Engineer: The binder covers two loops and the adjoining helical surface of a DNA-binding ferritin-like protein from Lactobacillales.

The target sequence: MKFERTKEILNQLVADLSQFAAVIHQAHWYMRGPEFLTLHPMMDDYMDEINDQLDEIAERLVALDGSPYSTLQEFADHTGIKDEVGTWDRSMNERLETLVSGYRYLADLYQKGIEASGEEGDDATQDVFIAYKRDIEKNIWMIQAELGHAPNNDPAQ

The starting three-helix minibinder: SKSKEKEEDYKELSRLTAEIRYIMYQLKKAGFSDEEVKEAFKNDPEVSELFREYLEVDKRIEENN

Predicted complex (target, then binder):
């Protein structure tokens, strides 16, 4: 089967992007704190970006004759992103730290996709992975700045 | 009790949050940017009082956690 590892990573991303959209949505609903007016609409933008990635990743898998996960149970069964029931106990900063952690997980998965698609010669899919890793690292930078931290996207740092 | 105070504060936070979200939605629907919405909550006497109340409730929740 051509592009076997690339297609496995595409489908892993389908599950993980689906779950992470829900994580952002929960932050949107449960976020509280002095930056609420900024963060509340920002969560909408981040959720829209993740849903756009999900759509392109799933459609790329279909274009390669794959079968994307498409039920909530399939997403839950395959995602590497933890979830929990919503709560008001999390502070603004705790929610931002959770988002950074999820974005770093996705950036690492996109990097594995870049490597797999490169090895298998799927330049078209590799281009998608490169673009989205770049976008995710920008989001990490912005959220880390809200936390008063450097981006820390360079693993040698 | 802390549990009873937390329940009361979360109910108040929920009410204030819903009111703030409604105003934010109406301003964005009218074409205001995110920055203009923030300025409205700063400058309009009624809206700024709502956000001040929200911040007070949030502060109580943080102190109770």
């Amino acid at each position: 089967m051509k592009f076997e590892r690339t297609k496995e990573i595409l489908n892993q991303l389908v599950a993980d992007l689906s779950q992470f959209a829900a994580v952002i949505h929960q932050a949107h609903w449960y976020m509280r704190g002095p930056e609420f007016l900024t963060l509340h609409p920002m969560m909408d933008d981040y959720m829209d970006e993740i849903n756009d990635q999900l759509d392109e990743i799933a459609e790329r898998l279909v274009a390669l004759d794959g079968s994307p996960y498409s039920t909530l149970q399939e997403f839950a069964d395959h995602t590497g992103i933890k979830d929990e029931v919503g709560t008001w106990d999390r502070s603004m900063n705790e929610r931002l730290e959770t988002l950074v952690s999820g974005y770093r997980y996705l950036a690492d998965l996109y990097q594995k996709g870049i490597e797999a698609s490169g090895e298998e010669g799927d330049d078209a899919t590799q281009d998608v992975f490169i673009a989205y890793k770049r976008d995710i690292e920008k989001n990490i930078w912005m959220i880390q700045a809200e936390l008063g931290h450097a981006p820390n996207n360079d693993p040698a740092q | 009790s802390k549990s009873k105070e937390k329940e009361e504060d979360y109910k108040e936070l929920s009410r204030l949050t819903a009111e703030i979200r409604y105003i934010m939605y109406q301003l964005k629907k009218a074409g205001f940017s995110d920055e203009e919405v923030k300025e409205a909550f700063k400058n309009d006497p009624e809206v700024s009082e709502l956000f001040r109340e929200y911040l007070e409730v949030d502060k109580r929740i943080e102190e109770n956690n």

What is that surface like?

Analyst: The target offers hydrophobic P34, F36, L37, P41 and W88, with polar or charged R32, T38, H40, D45 and D89 among them. All structures and binding outcomes here are computed, not measured.

Engineer: What happens with binder replacements Y10→F and R21→M in helix 1, plus K38→W and F41→Y in helix 2?

Analyst: The candidate is predicted to bind more weakly, and its pose is uncertain. Hydrogen bonds from Y10 to target D89 and K38 to target T38 may be lost, but no single replacement can be blamed.

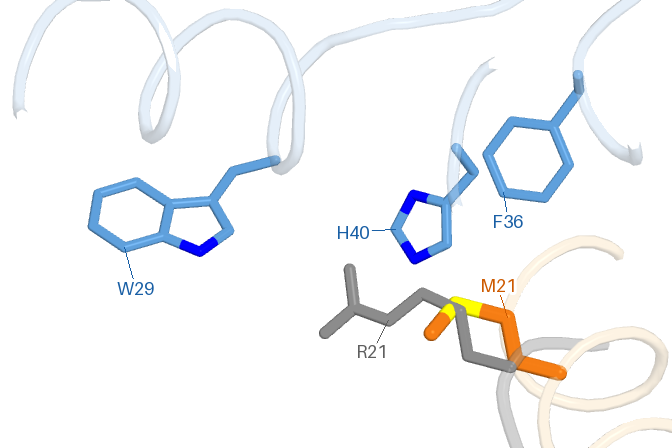
R21→M near target F36 and H40, with the old side chain gray, the new one orange and target residues blue. These views use one predicted model apiece and draw its polar contacts as dashes; the discussion ignores those that don't recur across predictions.

Engineer: And M24→N alone, in helix 1?

Analyst: A weaker binder is expected, with no reliable placement. Methionine lies against target L37 and H40, and short, polar asparagine probably covers them poorly.

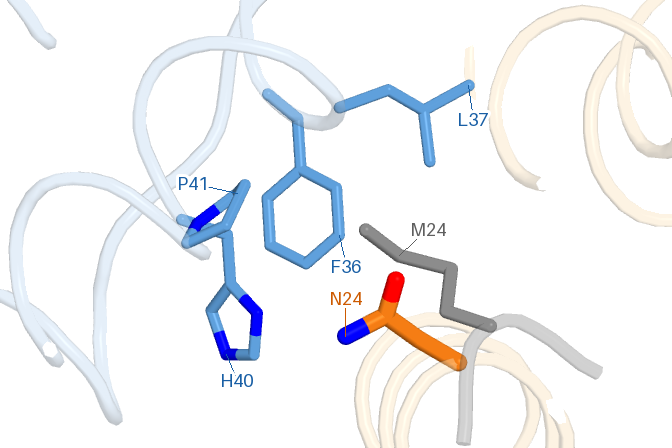
M24→N near target F36, L37, H40 and P41.

Engineer: What about M24→L, K38→H, F51→W and I61→E?

Analyst: Predicted binding is weaker, and the pose unresolved. Binder M24, K38 and F51, one from each helix, all meet target L37, so reshaping them together may spoil that fit.

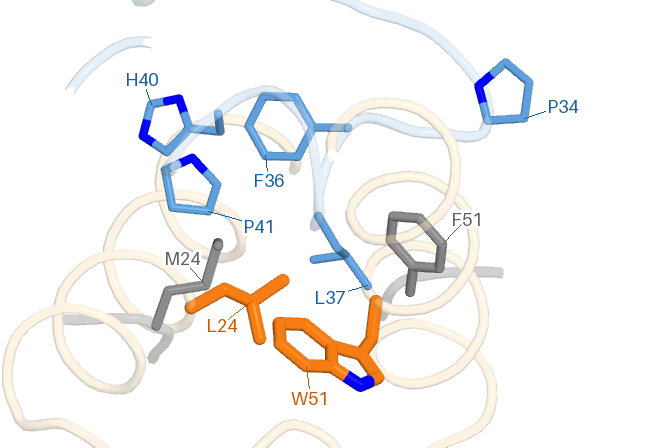
M24→L and F51→W overlaid on the earlier pose, near target P34, F36 and L37.

Engineer: Y10→V by itself?

Analyst: Predicted binding is about the same. Valine still touches target W88, and the lost hydrogen bond to D89 seems dispensable. The start remains the working design.

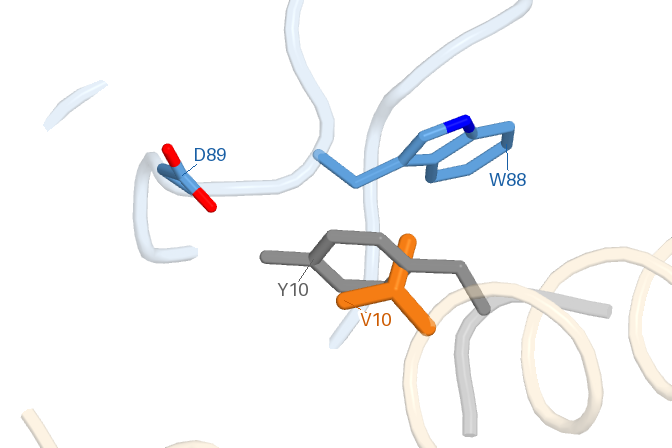
Y10→V beside target W88 and D89.

Engineer: Suppose Y10→F and R21→E come with L55→D and I61→R in helix 3.

Analyst: That candidate is expected to be a weaker binder, with no dependable pose. Putting charge where L55 meets target P34, or arginine near target R32, could each be costly.

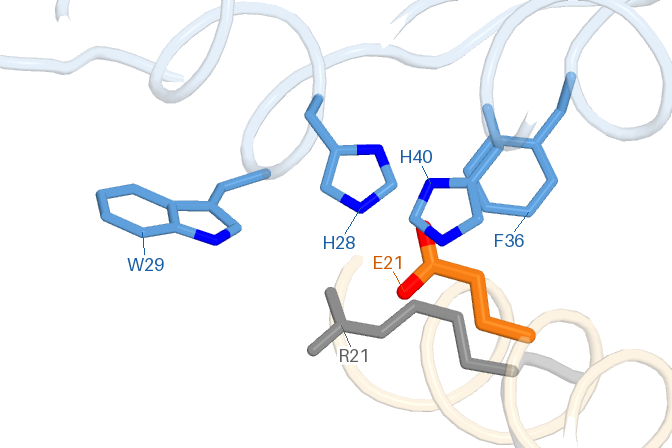
R21→E overlaid on the earlier pose, near target F36 and H40.

Engineer: How does F51→E fare, in helix 3?

Analyst: It is predicted to bind more weakly, and its position is unclear. Phenylalanine rests against target L37, a hydrophobic partner that likely cannot compensate a carboxylate for losing water.

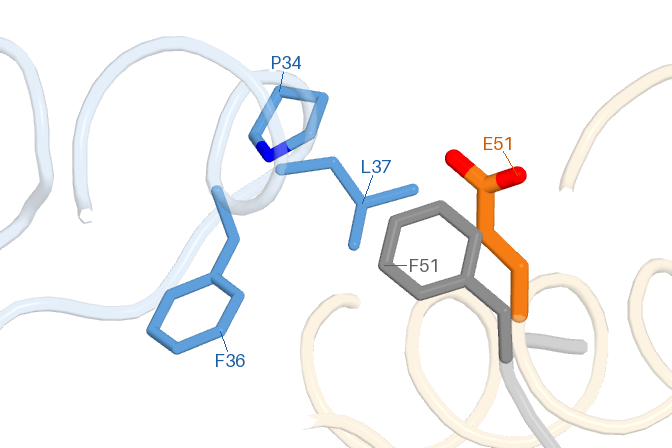
F51→E near target P34, F36 and L37.

Engineer: And Y54→F, in the same helix?

Analyst: This is expected to be a much stronger binder, and becomes the working design. The hydrogen bond to target G33's backbone goes, but the ring keeps F36 and adds R32. Binder T17, L55 and E62 also gain contacts with W88, G33 and R32, respectively. Removing the hydroxyl may let the surfaces settle closer.

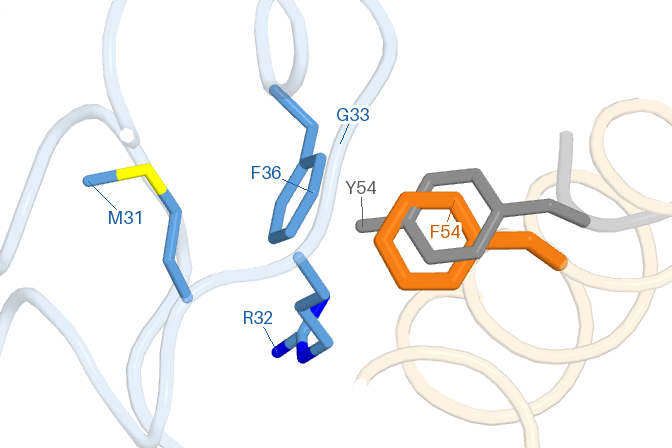
Y54→F among target M31, R32, G33 and F36.

Engineer: What does D34→R do in helix 2?

Analyst: Tighter binding is predicted, so it carries forward. Aspartate has no stable partner in the working design, whereas arginine reaches target P41 and forms a salt bridge with D45. Length and complementary charge probably both help.

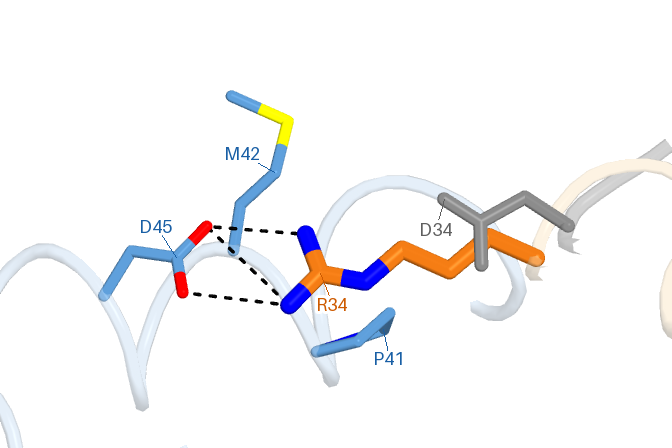
D34→R near target P41, M42 and D45.

Engineer: Take L13→I, S14→A, I20→V and R21→D, all in helix 1.

Analyst: Together they are predicted to bind more tightly, and all are kept. I13 retains target R32 and W88, and V20 retains F36. A14 sits against W88, which serine only grazed, and D21 adds a hydrogen bond to H40. The credit belongs to the group.

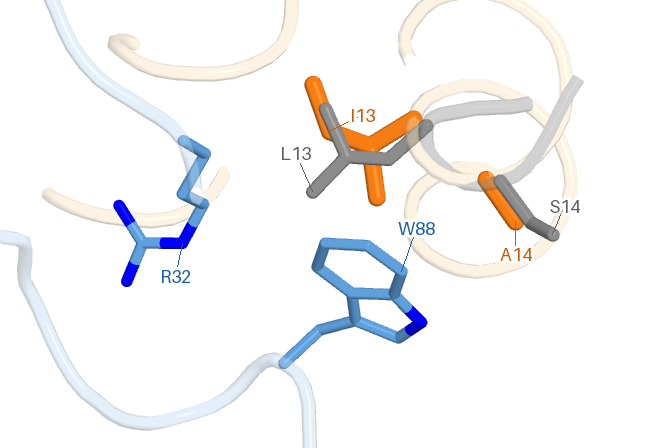
L13→I and S14→A beside target R32 and W88.

Engineer: Y10→T on that background?

Analyst: No real change in binding is expected, and tyrosine stays. Threonine gives up the hydrogen bonds to target D89 but keeps W88, while binder E62 picks up S91.

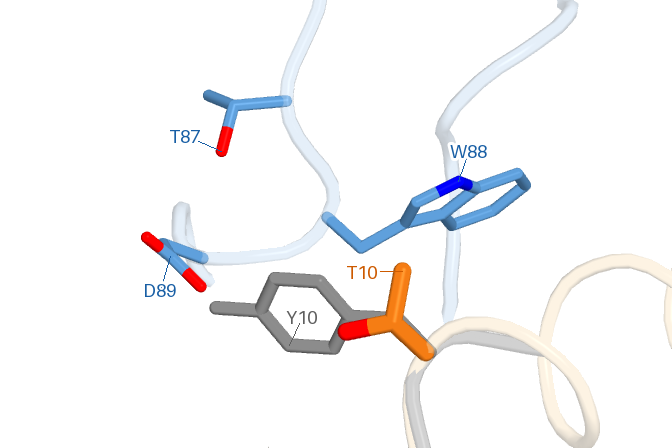
Y10→T near target T87, W88 and D89.

Engineer: What of Y10→F, L55→Q, I61→Y and E62→D?

Analyst: Predicted binding is much weaker. Y61 gains target W88 and a hydrogen bond to D89, but Q55 only brushes P34, D62 keeps just the salt bridge to R32, and binder positions 10 and 65 lose their bonds to D89. The lost packing may matter, though the causes cannot be separated.

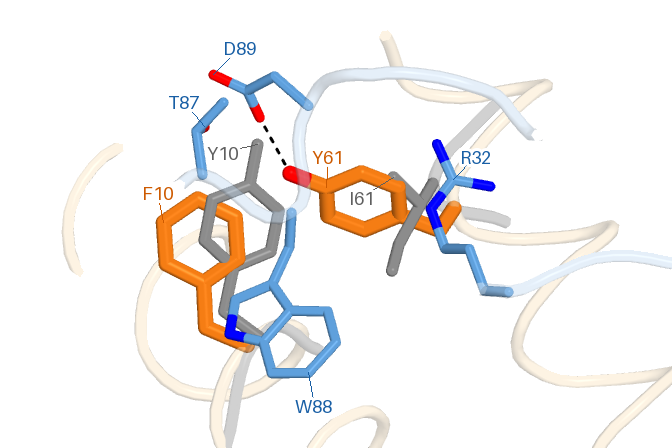
I61→Y and Y10→F near target R32, W88 and D89.

Engineer: And V20→Y alone?

Analyst: A far weaker binder is expected. Tyrosine reaches target L37 and H40 as well as F36, but binder M24 loses F36 and L37, and T17 loses W88. The large ring seems to displace its neighbors.

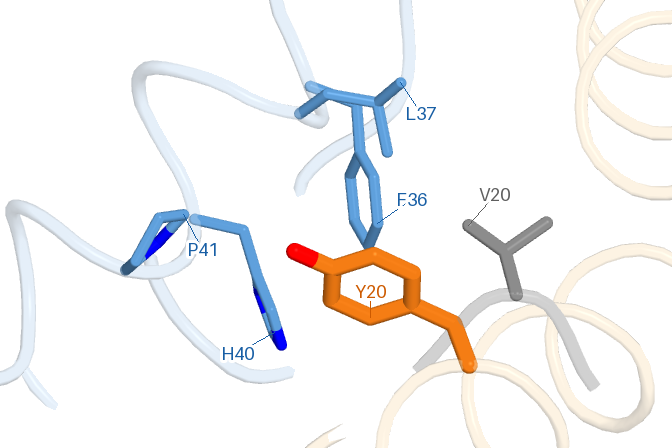
V20→Y near target F36, L37, H40 and P41.

Engineer: How about A14→T, T17→I, R34→E and F41→T?

Analyst: The candidate is predicted to bind much more weakly. I17 and T41 keep their partners, but T14 hardly meets target W88, and E34 forfeits the D45 salt bridge. That charge reversal is a plausible contributor.

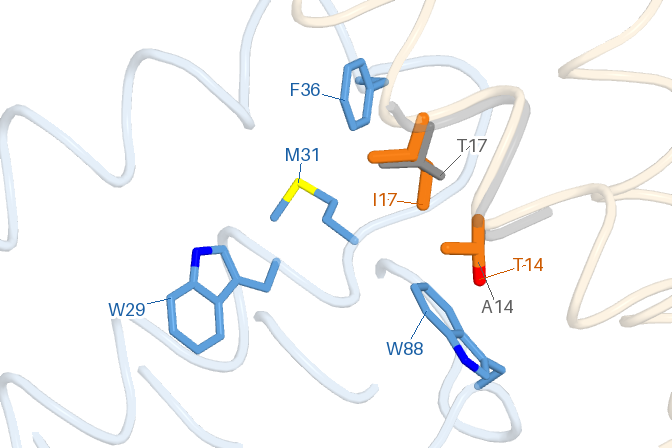
T17→I and A14→T near target M31, F36 and W88.

Engineer: What does Y10→E give?

Analyst: Essentially unchanged predicted binding, so it is not adopted. Glutamate keeps target W88 but sits near the like charge of D89, and binder T17 loses W88. Position 10 appears tolerant.

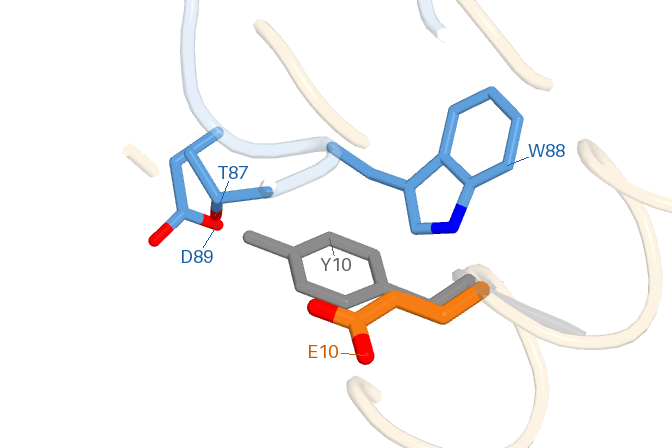
Y10→E near target T87, W88 and D89.

Engineer: Consider T17→A, K28→E, N43→V and E62→D.

Analyst: This is expected to be a stronger binder and becomes the working design. A17 touches target F36 and W88 more lightly than threonine, positions 28 and 43 have no lasting target contact, and D62 keeps the R32 salt bridge. Binder D58 gains a hydrogen bond to R32 involving backbone, but the contacts do not clearly explain the gain.

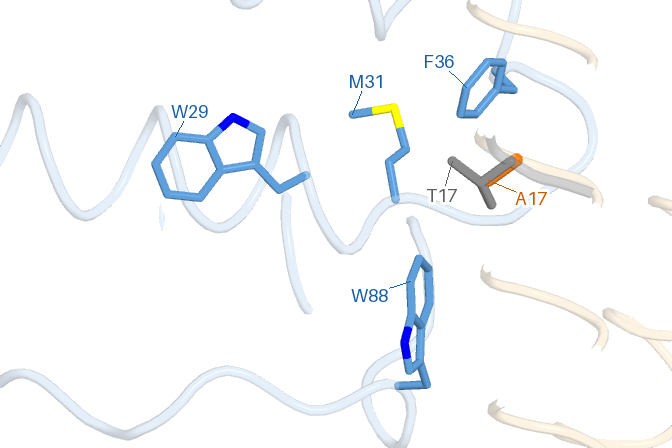
T17→A near target M31, F36 and W88.

Engineer: K6→Y, Y10→N, K38→R and F54→V?

Analyst: Much weaker binding is predicted, without a trustworthy pose. Tyrosine cannot replace K6's salt bridge to target D89, and valine probably cannot span R32 and F36 as F54 does. Neither is isolated here.

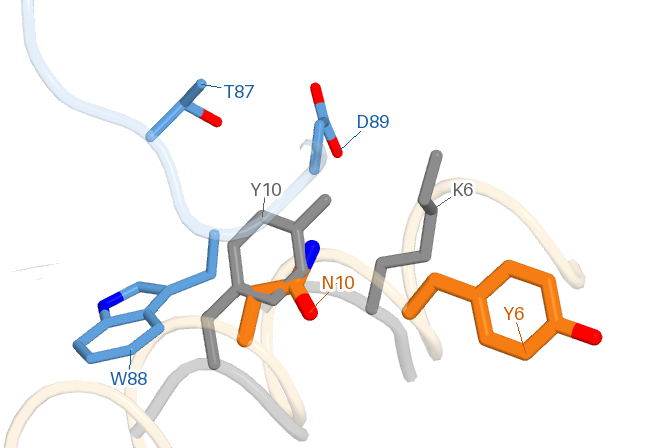
Y10→N and K6→Y overlaid on the earlier pose, near target W88 and D89.

Engineer: What about D58→Y, in helix 3?

Analyst: It is expected to be a much weaker binder, with an undetermined pose. Aspartate holds target R32 through packing, a hydrogen bond and a salt bridge. Tyrosine removes the charge and may crowd the site.

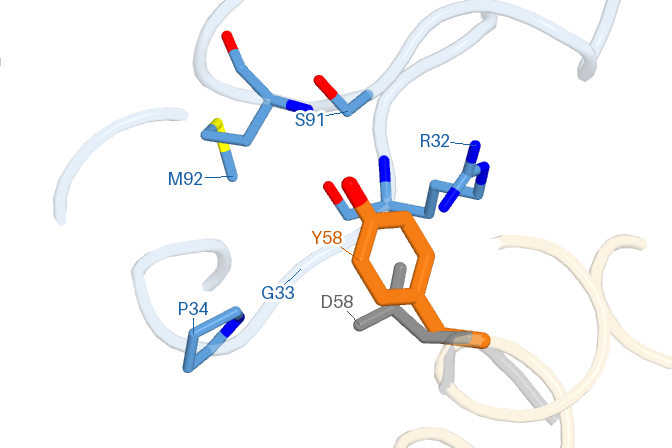
D58→Y overlaid on the earlier pose, near target R32, G33 and P34.

Engineer: And V47→P, also in helix 3?

Analyst: Predicted binding weakens sharply, and no pose is convincing. Valine has no regular target contact, so the effect is probably indirect: proline lacks a backbone NH and may distort the helix.

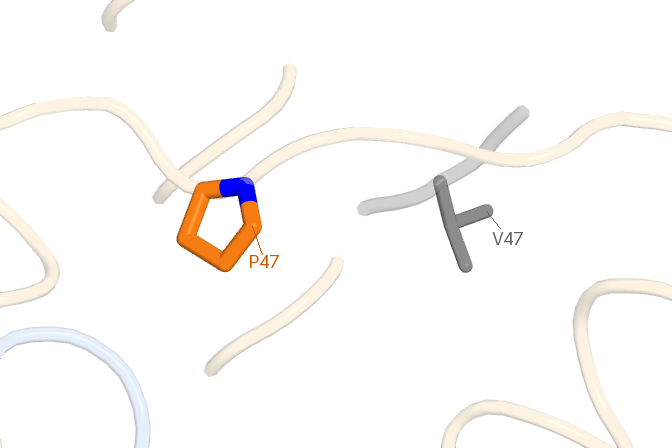
V47→P overlaid on the earlier pose, with no target residue close enough to draw.

Engineer: What happens with Y10→D, M24→Q, R34→Y and F54→P?

Analyst: The candidate is predicted to bind far more weakly and cannot be placed with confidence. It makes the contact with target F36, L37 and P41 polar, removes the charge facing D45, and puts proline within helix 3. Any of these could contribute.

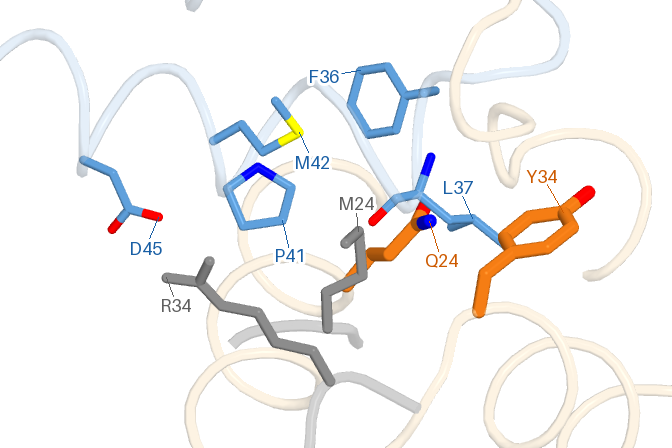
M24→Q and R34→Y overlaid on the earlier pose, near target F36, L37, P41 and D45.

Engineer: Which design is best overall?

Analyst: It carries L13→I, S14→A, T17→A, I20→V, R21→D, K28→E, D34→R, N43→V, Y54→F and E62→D. It is predicted to bind much more tightly than the start, with a confidently modelled interface.

Its sequence: SKSKEKEEDYKEIARLAAEVDYIMYQLEKAGFSREEVKEAFKVDPEVSELFREFLEVDKRIDENN

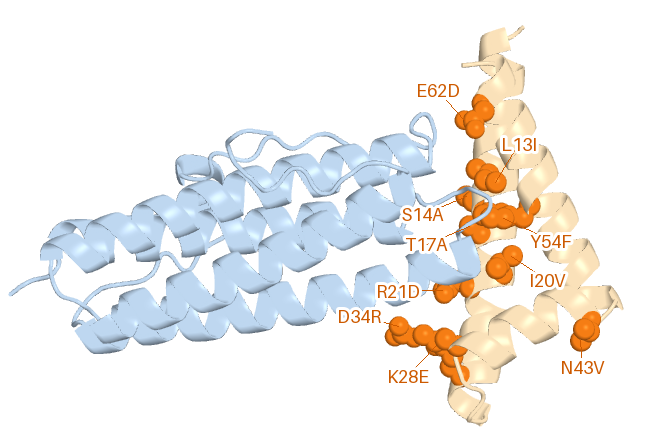
The final complex, with the target pale blue, the binder pale orange and changed side chains as orange spheres.

Engineer: So what does this target want?

Analyst: The predictions favor a hydrophobic center over target F36 and L37, supplied by binder V20, M24, F41, F51 and F54, with phenylalanine preferred to tyrosine at 54. Around it they favor complementary charges: R34 for target D45, and D58 for target R32, which D62 also engages. Binder I13 and A14 against W88, and D21 against H40, are supported only as part of a group, while position 10 accepts varied side chains. The predictions argue against a bulky ring at 20 or 58, asparagine at 24, glutamate at 51, and proline at 47, even though that position lies off the interface.